Antibody substitutions at a helical surface of an iron-sulfur cluster assembly protein

A surface that mixes charged and nonpolar side chains is awkward to cover: burying hydrocarbon is favorable, but taking water from the neighboring charges costs energy. This is the problem posed by a largely helical site on the iron-sulfur cluster assembly protein from an unclassified Candidatus Peregrinibacteria. The binder is an antibody Fv. Every structure and every effect on binding described here is computed, not measured.

Target sequence, possibly one domain of the protein: MSVYREDIIDLYKNPLNQREIQTPDIAHSGANVLCGDRVRIYLKLADNDDGKIVADASFNGEGCAISIAAASLLTEEIKGMKLEDVLGMNTESMLGILGLTLGPARIKCGVLCLETVQEGIRKVK

Starting Fv: VH: EVQLQQSGAELVKPGASVKISCKASGYTFRRHAMNWVKQSRGKSLEWIGYIYPLLSFINYNQRFKGKATLTVDKSSSTAYIQLNSLTSEDSAVYYCARHSRAILGPMAYWGQGTSVTVSS VL: DIVMTQTTSSLSASLGDRVTISCRASQDISNRLNWYQQKPDGTVKLLLYYASRLQSGVPSRFSGSGSGTDYSLTISNLEPEDIATYYCQQNNVFSSTFGGGTKLEIK

Backbone model:
């Protein structure tokens, strides 16, 4: 049933940023072959004094509550963030955003969105 | 311009409760977590926890579970901390502080602090 | 919990001096280290984040360095307004830990 906090379940039911950006600067898809989770990440970029930043971020996807909640929180968190700082995020960053301790089997669900964003950024470079 | 305005100083008796407010302005209140930080006289800063209004997500420092309760009123853009079963150990200045981002990043914006004195 | 240690609790220096304040983490924090200034009136301001990045509006005489477990804050050309206590901090979304502080006094 609900092995997660109520707010994770609420976010799964009503995700942040689950939409397509029509003219994205980056669009990239990722999948977790072990559990079948899928995500597509959209980024719009802008220039400011500090270099390129994420002006808007969104996703579409299917999967477990963790993968959807992670994508919702990540896309909200990275808005305004420099691309190099997004590339510097790691598993600990995502577990912190989720507010959860995950076992080895579940960690992939939690980080799929981050890996997808980072792959998308690297592909454009 | 981000501003965090805290309620005034409190003088309370041992065993009582106190509630401190932090009124936020200059940003979209529900999209950023609000932290609370304690500083006893002559001591370091100590993180109490944060509340993320968008999700009602609350993360407490284990040391403050049961002592502190974090809430928000989204309609007034105000965060609250309630401190229960007060003792002299709870006498301190309490700060609200907001991250530069939604949840991650440094605490870039700070309230002015609220002094709580628990009279013995 | 990650413990942040500032071994120097108090430091005196003259105007115009260069001072360095040290901070050590109990484990590798991958440059997720912030520096804060607390003025005598209690006002707290962010100075540096991600070990070495200068917050907007902070004078360039403040700089940060370090990696892994060892970090430092350097103030060059000390000015009267730099009288304050300086705190390092690591944070992740699970927890946040401050060092004990280093009080800077100007002779």
């Amino acid at each position: 049933m609900s092995v997660y906090r109520e707010d994770i379940i609420d976010l799964y039911k009503n995700p942040l940023n689950q939409r397509e950006i029509q003219t994205p600067d980056i669009a990239h898809s990722g999948a977790n072959v072990l559990c079948g989770d899928r995500v597509r990440i959209y980024l719009k970029l802008a220039d400011n004094d500090d270099g390129k930043i994420v002006a808007d971020a969104s996703f579409n996807g299917e999967g477990c509550a963790i993968s959807i909640a992670a994508a919702s929180l990540l896309t909200e968190e990275i808005k305004g963030m420099k691309l190099e700082d997004v590339l510097g995020m790691n598993t600990e960053s995502m577990l912190g955003i989720l507010g959860l301790t995950l076992g080895p089997a579940r960690i992939k669900c939690g980080v799929l969105c981050l890996e997808t964003v980072q792959e998308g950024i690297r592909k454009v470079k | 311009e981000v501003q965090l305005q805290q309620s005034g100083a409190e003088l309370v008796k041992p065993g009582a409760s106190v509630k401190i407010s932090c009124k936020a302005s200059g940003y979209t209140f529900r999209r950023h977590a609000m932290n609370w930080v304690k500083q006893s006289r002559g001591k370091s800063l100590e993180w109490i926890g944060y509340i993320y209004p968008l999700l009602s997500f609350i993360n407490y420092n284990q040391r403050f579970k049961g002592k502190a309760t974090l809430t928000v009123d989204k309609s007034s853009s105000t965060a609250y901390i309630q401190l229960n079963s007060l003792t002299s150990e709870d006498s301190a200045v309490y700060y609200c502080a907001r991250h530069s981002r939604a949840i991650l990043g440094p605490m870039a914006y700070w309230g002015q602090g609220t002094s709580v004195t628990v009279s013995s | 919990d990650i413990v942040m240690t500032q071994t120097t609790s108090s430091l005196s220096a003259s105007l115009g001096d260069r001072v360095t304040i040290s901070c050590r983490a109990s484990q590798d924090i991958s440059n997720r280290l912030n520096w804060y200034q607390q003025k005598p009136d209690g006002t707290v301001k962010l100075l540096l984040y991600y070990a070495s990045r200068l917050q907007s509006g902070v004078p360039s005489r403040f700089s940060g360095s370090g990696s892994g477990t060892d970090y430092s804050l350097t103030i060059s050309n000390l000015e009267p307004e730099d009288i304050a206590t300086y705190y390092c901090q690591q944070n992740n979304v699970f927890s946040s830990t401050f060092g004990g502080g280093t009080k800077l006094e100007i002779k």

H: and L: mark the binder's heavy and light chains, and unprefixed residues belong to the target. Numbering is sequential along each chain rather than by an antibody scheme. Each candidate is built from and compared with the reference, the best design so far.

Candidate 1 has tyrosine in place of H:Arg31 in CDR-H1, tryptophan in place of H:Leu55 in CDR-H2 and glutamine in place of L:Phe94 in CDR-L3. The starting Fv cannot be placed reliably on the target, so the old contacts are unknown. The candidate ranks worse. Its own placement is also uncertain, leaving no structural explanation.

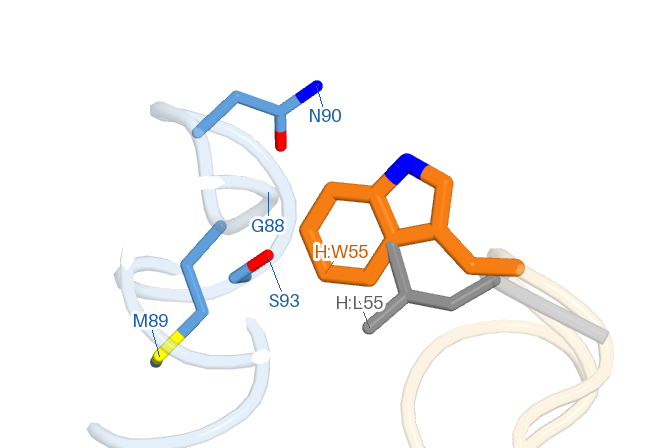
Tryptophan (new, orange) in place of H:Leu55 (old, gray), with target Gly88, Met89, Asn90 and Ser93 in blue and the old binder laid onto the new pose. The close-ups each come from a single predicted structure, whose polar contacts are dashed; some don't hold up in repeat predictions, and the text doesn't count them.

Candidate 2 puts serine in place of H:Arg31 and asparagine in place of both H:Ala33 in CDR-H1 and H:Phe57 in CDR-H2, none of which has a known partner. Computed binding goes down. Again there is no dependable pose to interpret, and the starting Fv remains the reference.

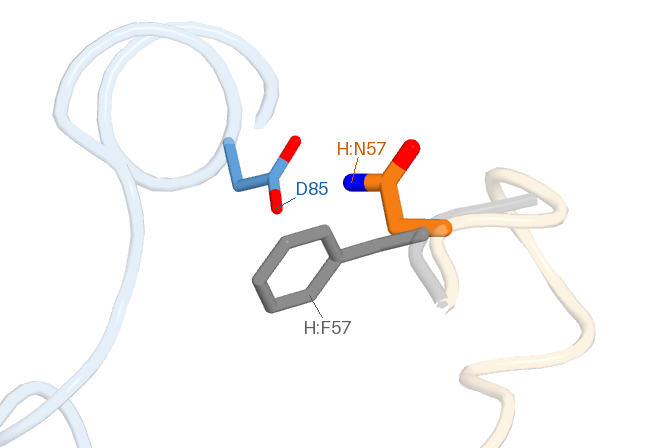
Asparagine in place of H:Phe57, with target Asp85 and the old binder laid onto the new pose.

Candidate 3 carries arginine in place of H:Tyr52 in CDR-H2, proline in place of H:Ala102 in CDR-H3 and lysine in place of L:Tyr50 in CDR-L2, whose contacts are likewise undefined. It is expected to be a far stronger binder and becomes the reference. A well-defined pose appears: L:Lys50 forms a salt bridge with Asp85, H:Pro102 rests against Glu77 and H:Arg52 grazes Leu73. Added positive charge plausibly suits the acidic surface, and proline may stiffen its loop, but their shares cannot be separated.

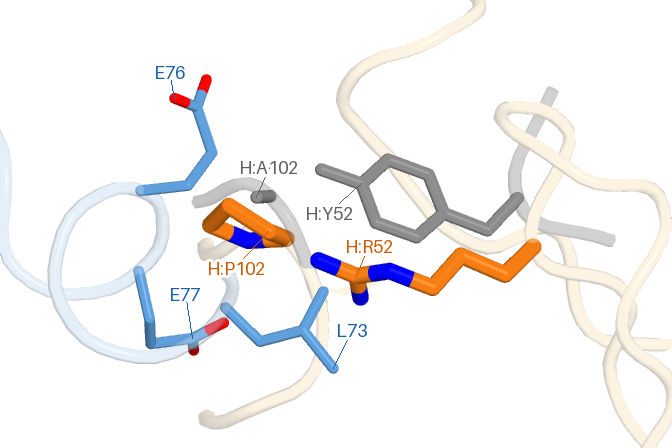
Proline in place of H:Ala102 and arginine in place of H:Tyr52, with target Leu73, Glu76 and Glu77.

Candidate 4 has proline in place of H:Tyr50 in CDR-H2, with valine in place of H:Pro102 and phenylalanine in place of H:Leu104 in CDR-H3. In the reference, H:Tyr50 hydrogen-bonds to the Gly96 backbone and H:Pro102 touches Glu77. H:Leu104 lies against Glu77, Ser93 and Ile97, its backbone hydrogen-bonded to Glu77. The combination is predicted to be severely damaging. No reliable pose survives, perhaps because the loops change shape or the phenyl ring does not fit.

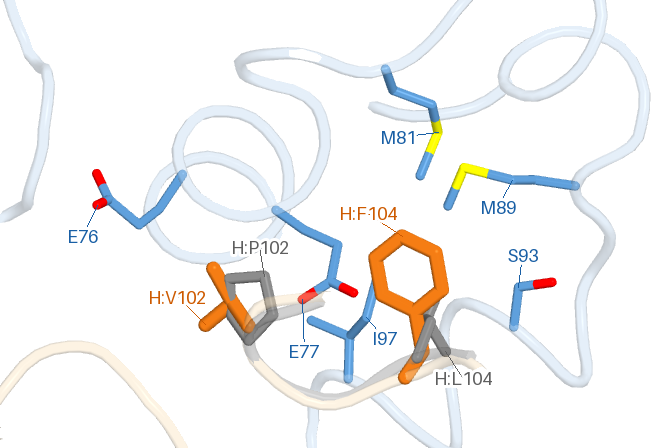
Phenylalanine in place of H:Leu104 and valine in place of H:Pro102, laid onto the earlier pose with target Glu76, Glu77, Ser93 and Ile97.

Candidate 5 puts glycine in place of H:Arg31, valine in place of H:Leu54 in CDR-H2 and isoleucine in place of L:Phe94. The arginine lies along Glu76, pairing with its charge and hydrogen-bonding to its backbone, while the leucine touches Leu16 and the phenylalanine Gly96. The candidate ranks far worse. Valine and isoleucine keep those partners, but glycine has no lasting contact. Although H:Pro102 gains Glu76, H:Tyr50 loses its bond to Gly96 and H:Leu104 parts from Ser93. Losing the arginine is a likely contributor, though it is not tested alone.

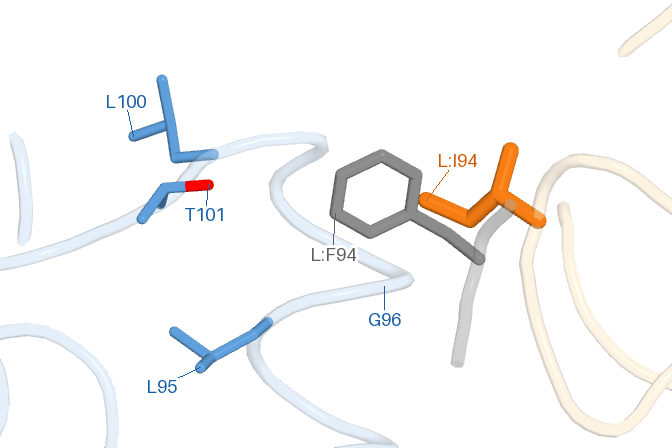
Isoleucine in place of L:Phe94, with target Leu95, Gly96, Leu100 and Thr101.

Candidate 6 carries glutamine in place of H:Tyr50 and lysine in place of both H:Pro102 and L:Arg32 in CDR-L1. The old residues meet the Gly96 backbone, Glu77 and the Gly88 backbone, respectively. Computed binding goes down sharply. L:Lys32 keeps the hydrogen bond to Gly88 and H:Lys102 forms a salt bridge with Glu76, but H:Gln50 finds no steady partner. Hydrogen bonds to the target backbone also vanish, from H:Arg31 to Glu76 and from H:Arg101 to Glu77 and Lys79. The new charge pair apparently cannot repay these losses.

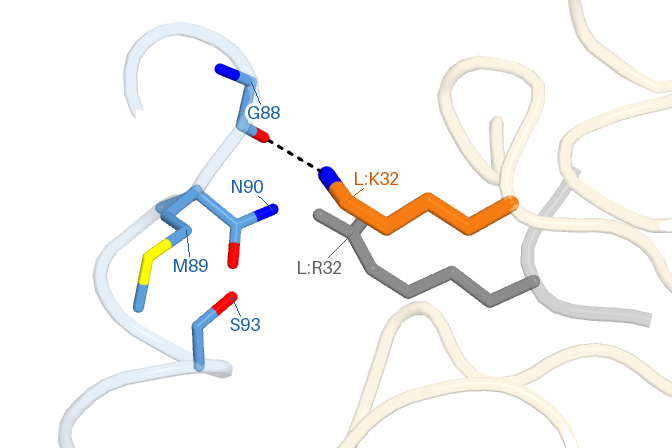
Lysine in place of L:Arg32, with target Gly88, Met89, Asn90 and Ser93.

Candidate 7 has leucine in place of H:Ile103, a CDR-H3 residue that touches Ile97 and hydrogen-bonds through its backbone to Glu77. The substitution is predicted to be advantageous and is carried forward. Leucine keeps both interactions. Elsewhere, H:Pro102 settles against Glu76, L:Arg53 against Lys82 and L:Val93 against Gly96, while H:Arg31 and H:Tyr50 lose their bonds to the target backbone and H:Phe57 leaves Asp7. Moving the side-chain branch away from the backbone may let the loop seat better, though this mixed exchange gives no clear cause.

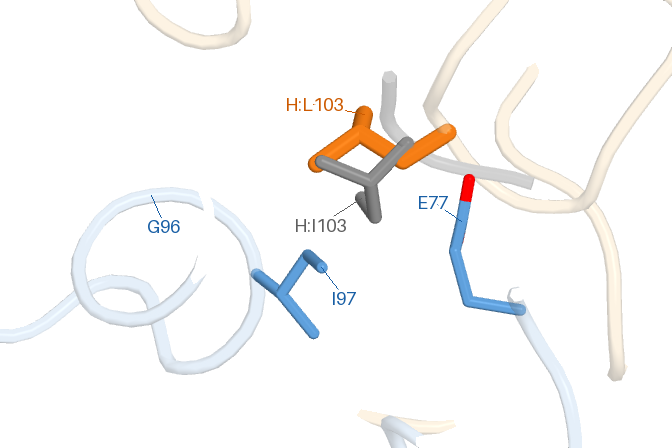
Leucine in place of H:Ile103, with target Glu77, Gly96 and Ile97.

Candidate 8 puts glutamine in place of H:Phe57, whose ring lies against Gly99. It ranks better and becomes the reference. Glutamine only brushes Gly99, and H:Leu104 gains contact with Ile97. A polar side chain may sit more comfortably here, or may let CDR-H3 approach more closely.

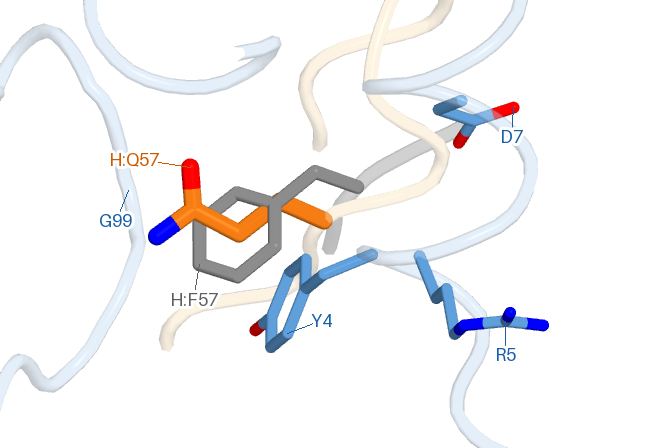
Glutamine in place of H:Phe57, with target Tyr4, Arg5, Asp7 and Gly99.

Candidate 9 carries glutamate in place of H:Arg52, tryptophan in place of H:Leu55 and valine in place of H:Leu104. By now the arginine rests on Ile97 and hydrogen-bonds to the backbone of Gly96 and Ile97. H:Leu55 touches Leu73, and H:Leu104 meets Glu77 and Ile97. This candidate is expected to be a far weaker binder, and its placement becomes uncertain. Glutamate cannot donate arginine's hydrogen bonds and brings negative charge to an acidic site, although either leucine replacement could also spoil the fit.

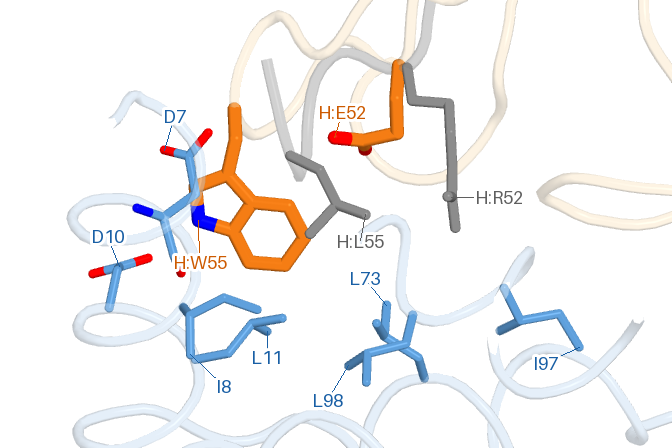
Tryptophan in place of H:Leu55 and glutamate in place of H:Arg52, laid onto the earlier pose with target Asp7, Leu11, Leu73 and Ile97.

Candidate 10 has threonine in place of H:Ser56 in CDR-H2, which hydrogen-bonds to Asp7 through both backbone and hydroxyl. Computed binding stays about the same, and the reference is kept. Threonine retains only the backbone bond, suggesting that the hydroxyl bond adds little.

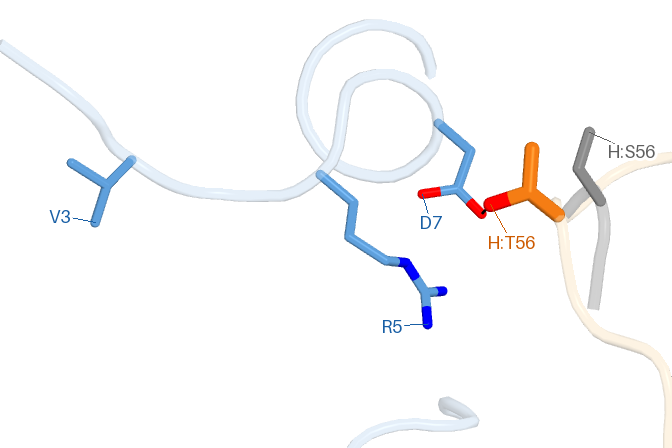
Threonine in place of H:Ser56, with target Val3, Arg5 and Asp7.

Candidate 11 puts tyrosine in place of H:Pro102, which nestles against Glu76 and Glu77. It ranks far worse. The pose shifts, and tyrosine merely skims Leu16, Asn17 and Glu76. H:Arg52 loses its hydrogen bond to Gly96, H:Arg101 its contact with Met81 and H:Leu104 its backbone bond to Glu77. Such widespread effects from one substitution suggest that compact, rigid proline holds CDR-H3 in a shape on which other contacts depend.

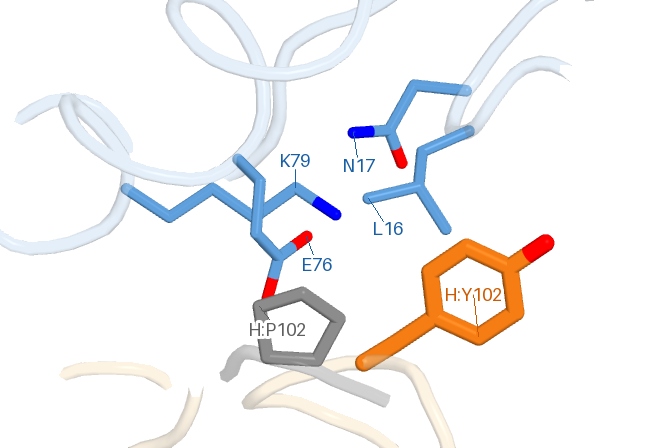
Tyrosine in place of H:Pro102, with target Leu16, Asn17, Glu76 and Lys79 and the old binder laid onto the new pose.

Candidate 12 has leucine in place of H:Gln57, which hardly reaches Gly99. The substitution is predicted to be damaging. Leucine presses against Gly99, while H:Leu104 loses Ile97. Phenylalanine shows the same pattern, so nonpolar contact here may come at the expense of more useful packing by CDR-H3.

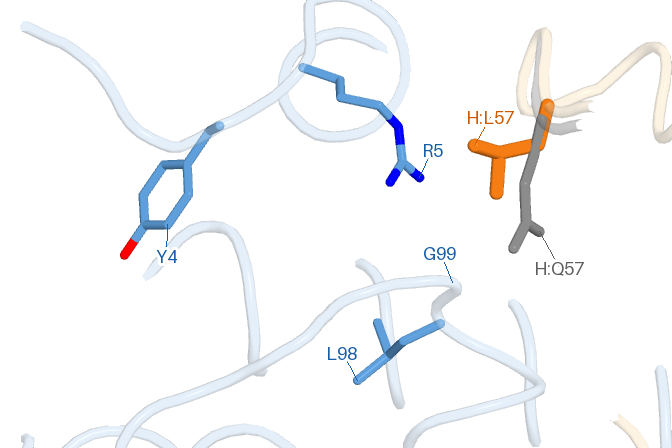
Leucine in place of H:Gln57, with target Tyr4, Arg5, Leu98 and Gly99.

Candidate 13 restores three starting residues: tyrosine in place of H:Arg52, alanine in place of H:Pro102 and isoleucine in place of H:Leu103. Together the outgoing residues engage Glu76, Glu77, Gly96 and Ile97. Computed binding goes down steeply. The pose is no longer dependable, even with L:Lys50 present. Since earlier designs hold a pose with H:Ile103, losing the arginine, the proline or both is the likelier cause.

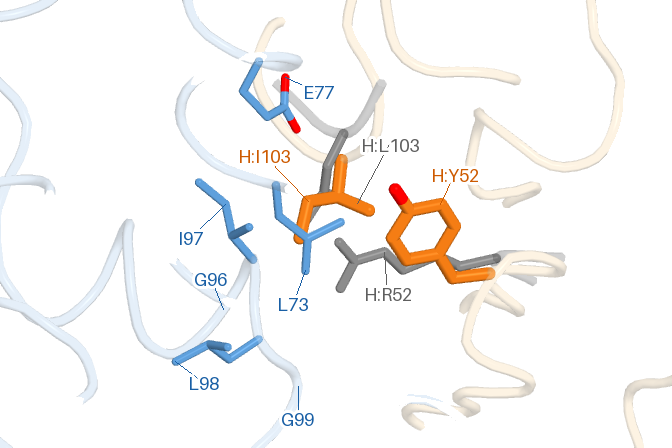
Isoleucine in place of H:Leu103 and tyrosine in place of H:Arg52, with target Leu73, Glu77, Gly96 and Ile97.

Candidate 14 puts asparagine in place of L:Phe94, which now leans on Glu92. The substitution is predicted to be tolerated, ranking about level with the reference, and is not carried forward. Asparagine hydrogen-bonds to Glu92, apparently an even trade for the ring's packing.

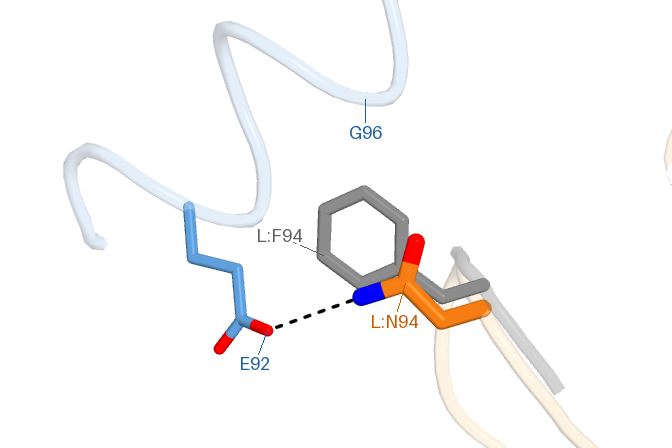
Asparagine in place of L:Phe94, with target Glu92 and Gly96.

The best design overall is candidate 8, which ranks far better than the start and has a confidently predicted interface. Its new residues are H:Arg52, H:Gln57, H:Pro102, H:Leu103 and L:Lys50.

Final Fv: VH: EVQLQQSGAELVKPGASVKISCKASGYTFRRHAMNWVKQSRGKSLEWIGYIRPLLSQINYNQRFKGKATLTVDKSSSTAYIQLNSLTSEDSAVYYCARHSRPLLGPMAYWGQGTSVTVSS VL: DIVMTQTTSSLSASLGDRVTISCRASQDISNRLNWYQQKPDGTVKLLLYKASRLQSGVPSRFSGSGSGTDYSLTISNLEPEDIATYYCQQNNVFSSTFGGGTKLEIK

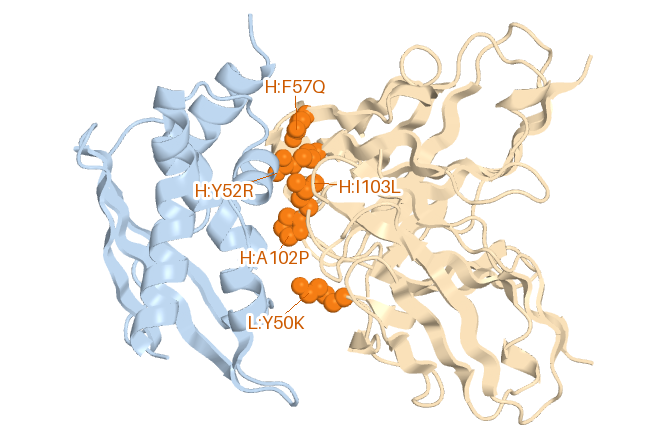
The whole final complex, with the target pale blue, the binder pale orange and side chains that differ from the start as orange spheres.

The predictions favor a CDR-H3 that presents its backbone to Glu77 and aliphatic side chains to Ile97. H:Leu103 and H:Leu104 do both, with H:Pro102 probably setting the shape. Single substitutions support H:Pro102 over tyrosine, H:Leu103 over isoleucine and, in CDR-H2, polar H:Gln57 over phenylalanine or leucine.

Around this core, the models favor basic side chains, though the evidence comes from combined substitutions or contacts alone. H:Arg31 pairs with Glu76, L:Lys50 with Asp85, and L:Arg53 with Glu84 and Asp85 despite nearby Lys82. H:Arg52 bonds to the backbone of Gly96 and Ile97, and H:Arg101 to that of Gly80. Nonpolar H:Leu54 and H:Leu55 cover Leu11 and Leu73. There is some latitude at H:Ser56, which accepts threonine, and L:Phe94, which accepts asparagine.

The predictions argue against a bulky replacement for H:Pro102 or a hydrophobic one for H:Gln57. Less directly, they disfavor removing H:Arg31 or H:Arg52, putting aromatic rings in place of H:Leu55 or H:Leu104, and gaining a salt bridge at the cost of hydrogen bonds to the target's backbone.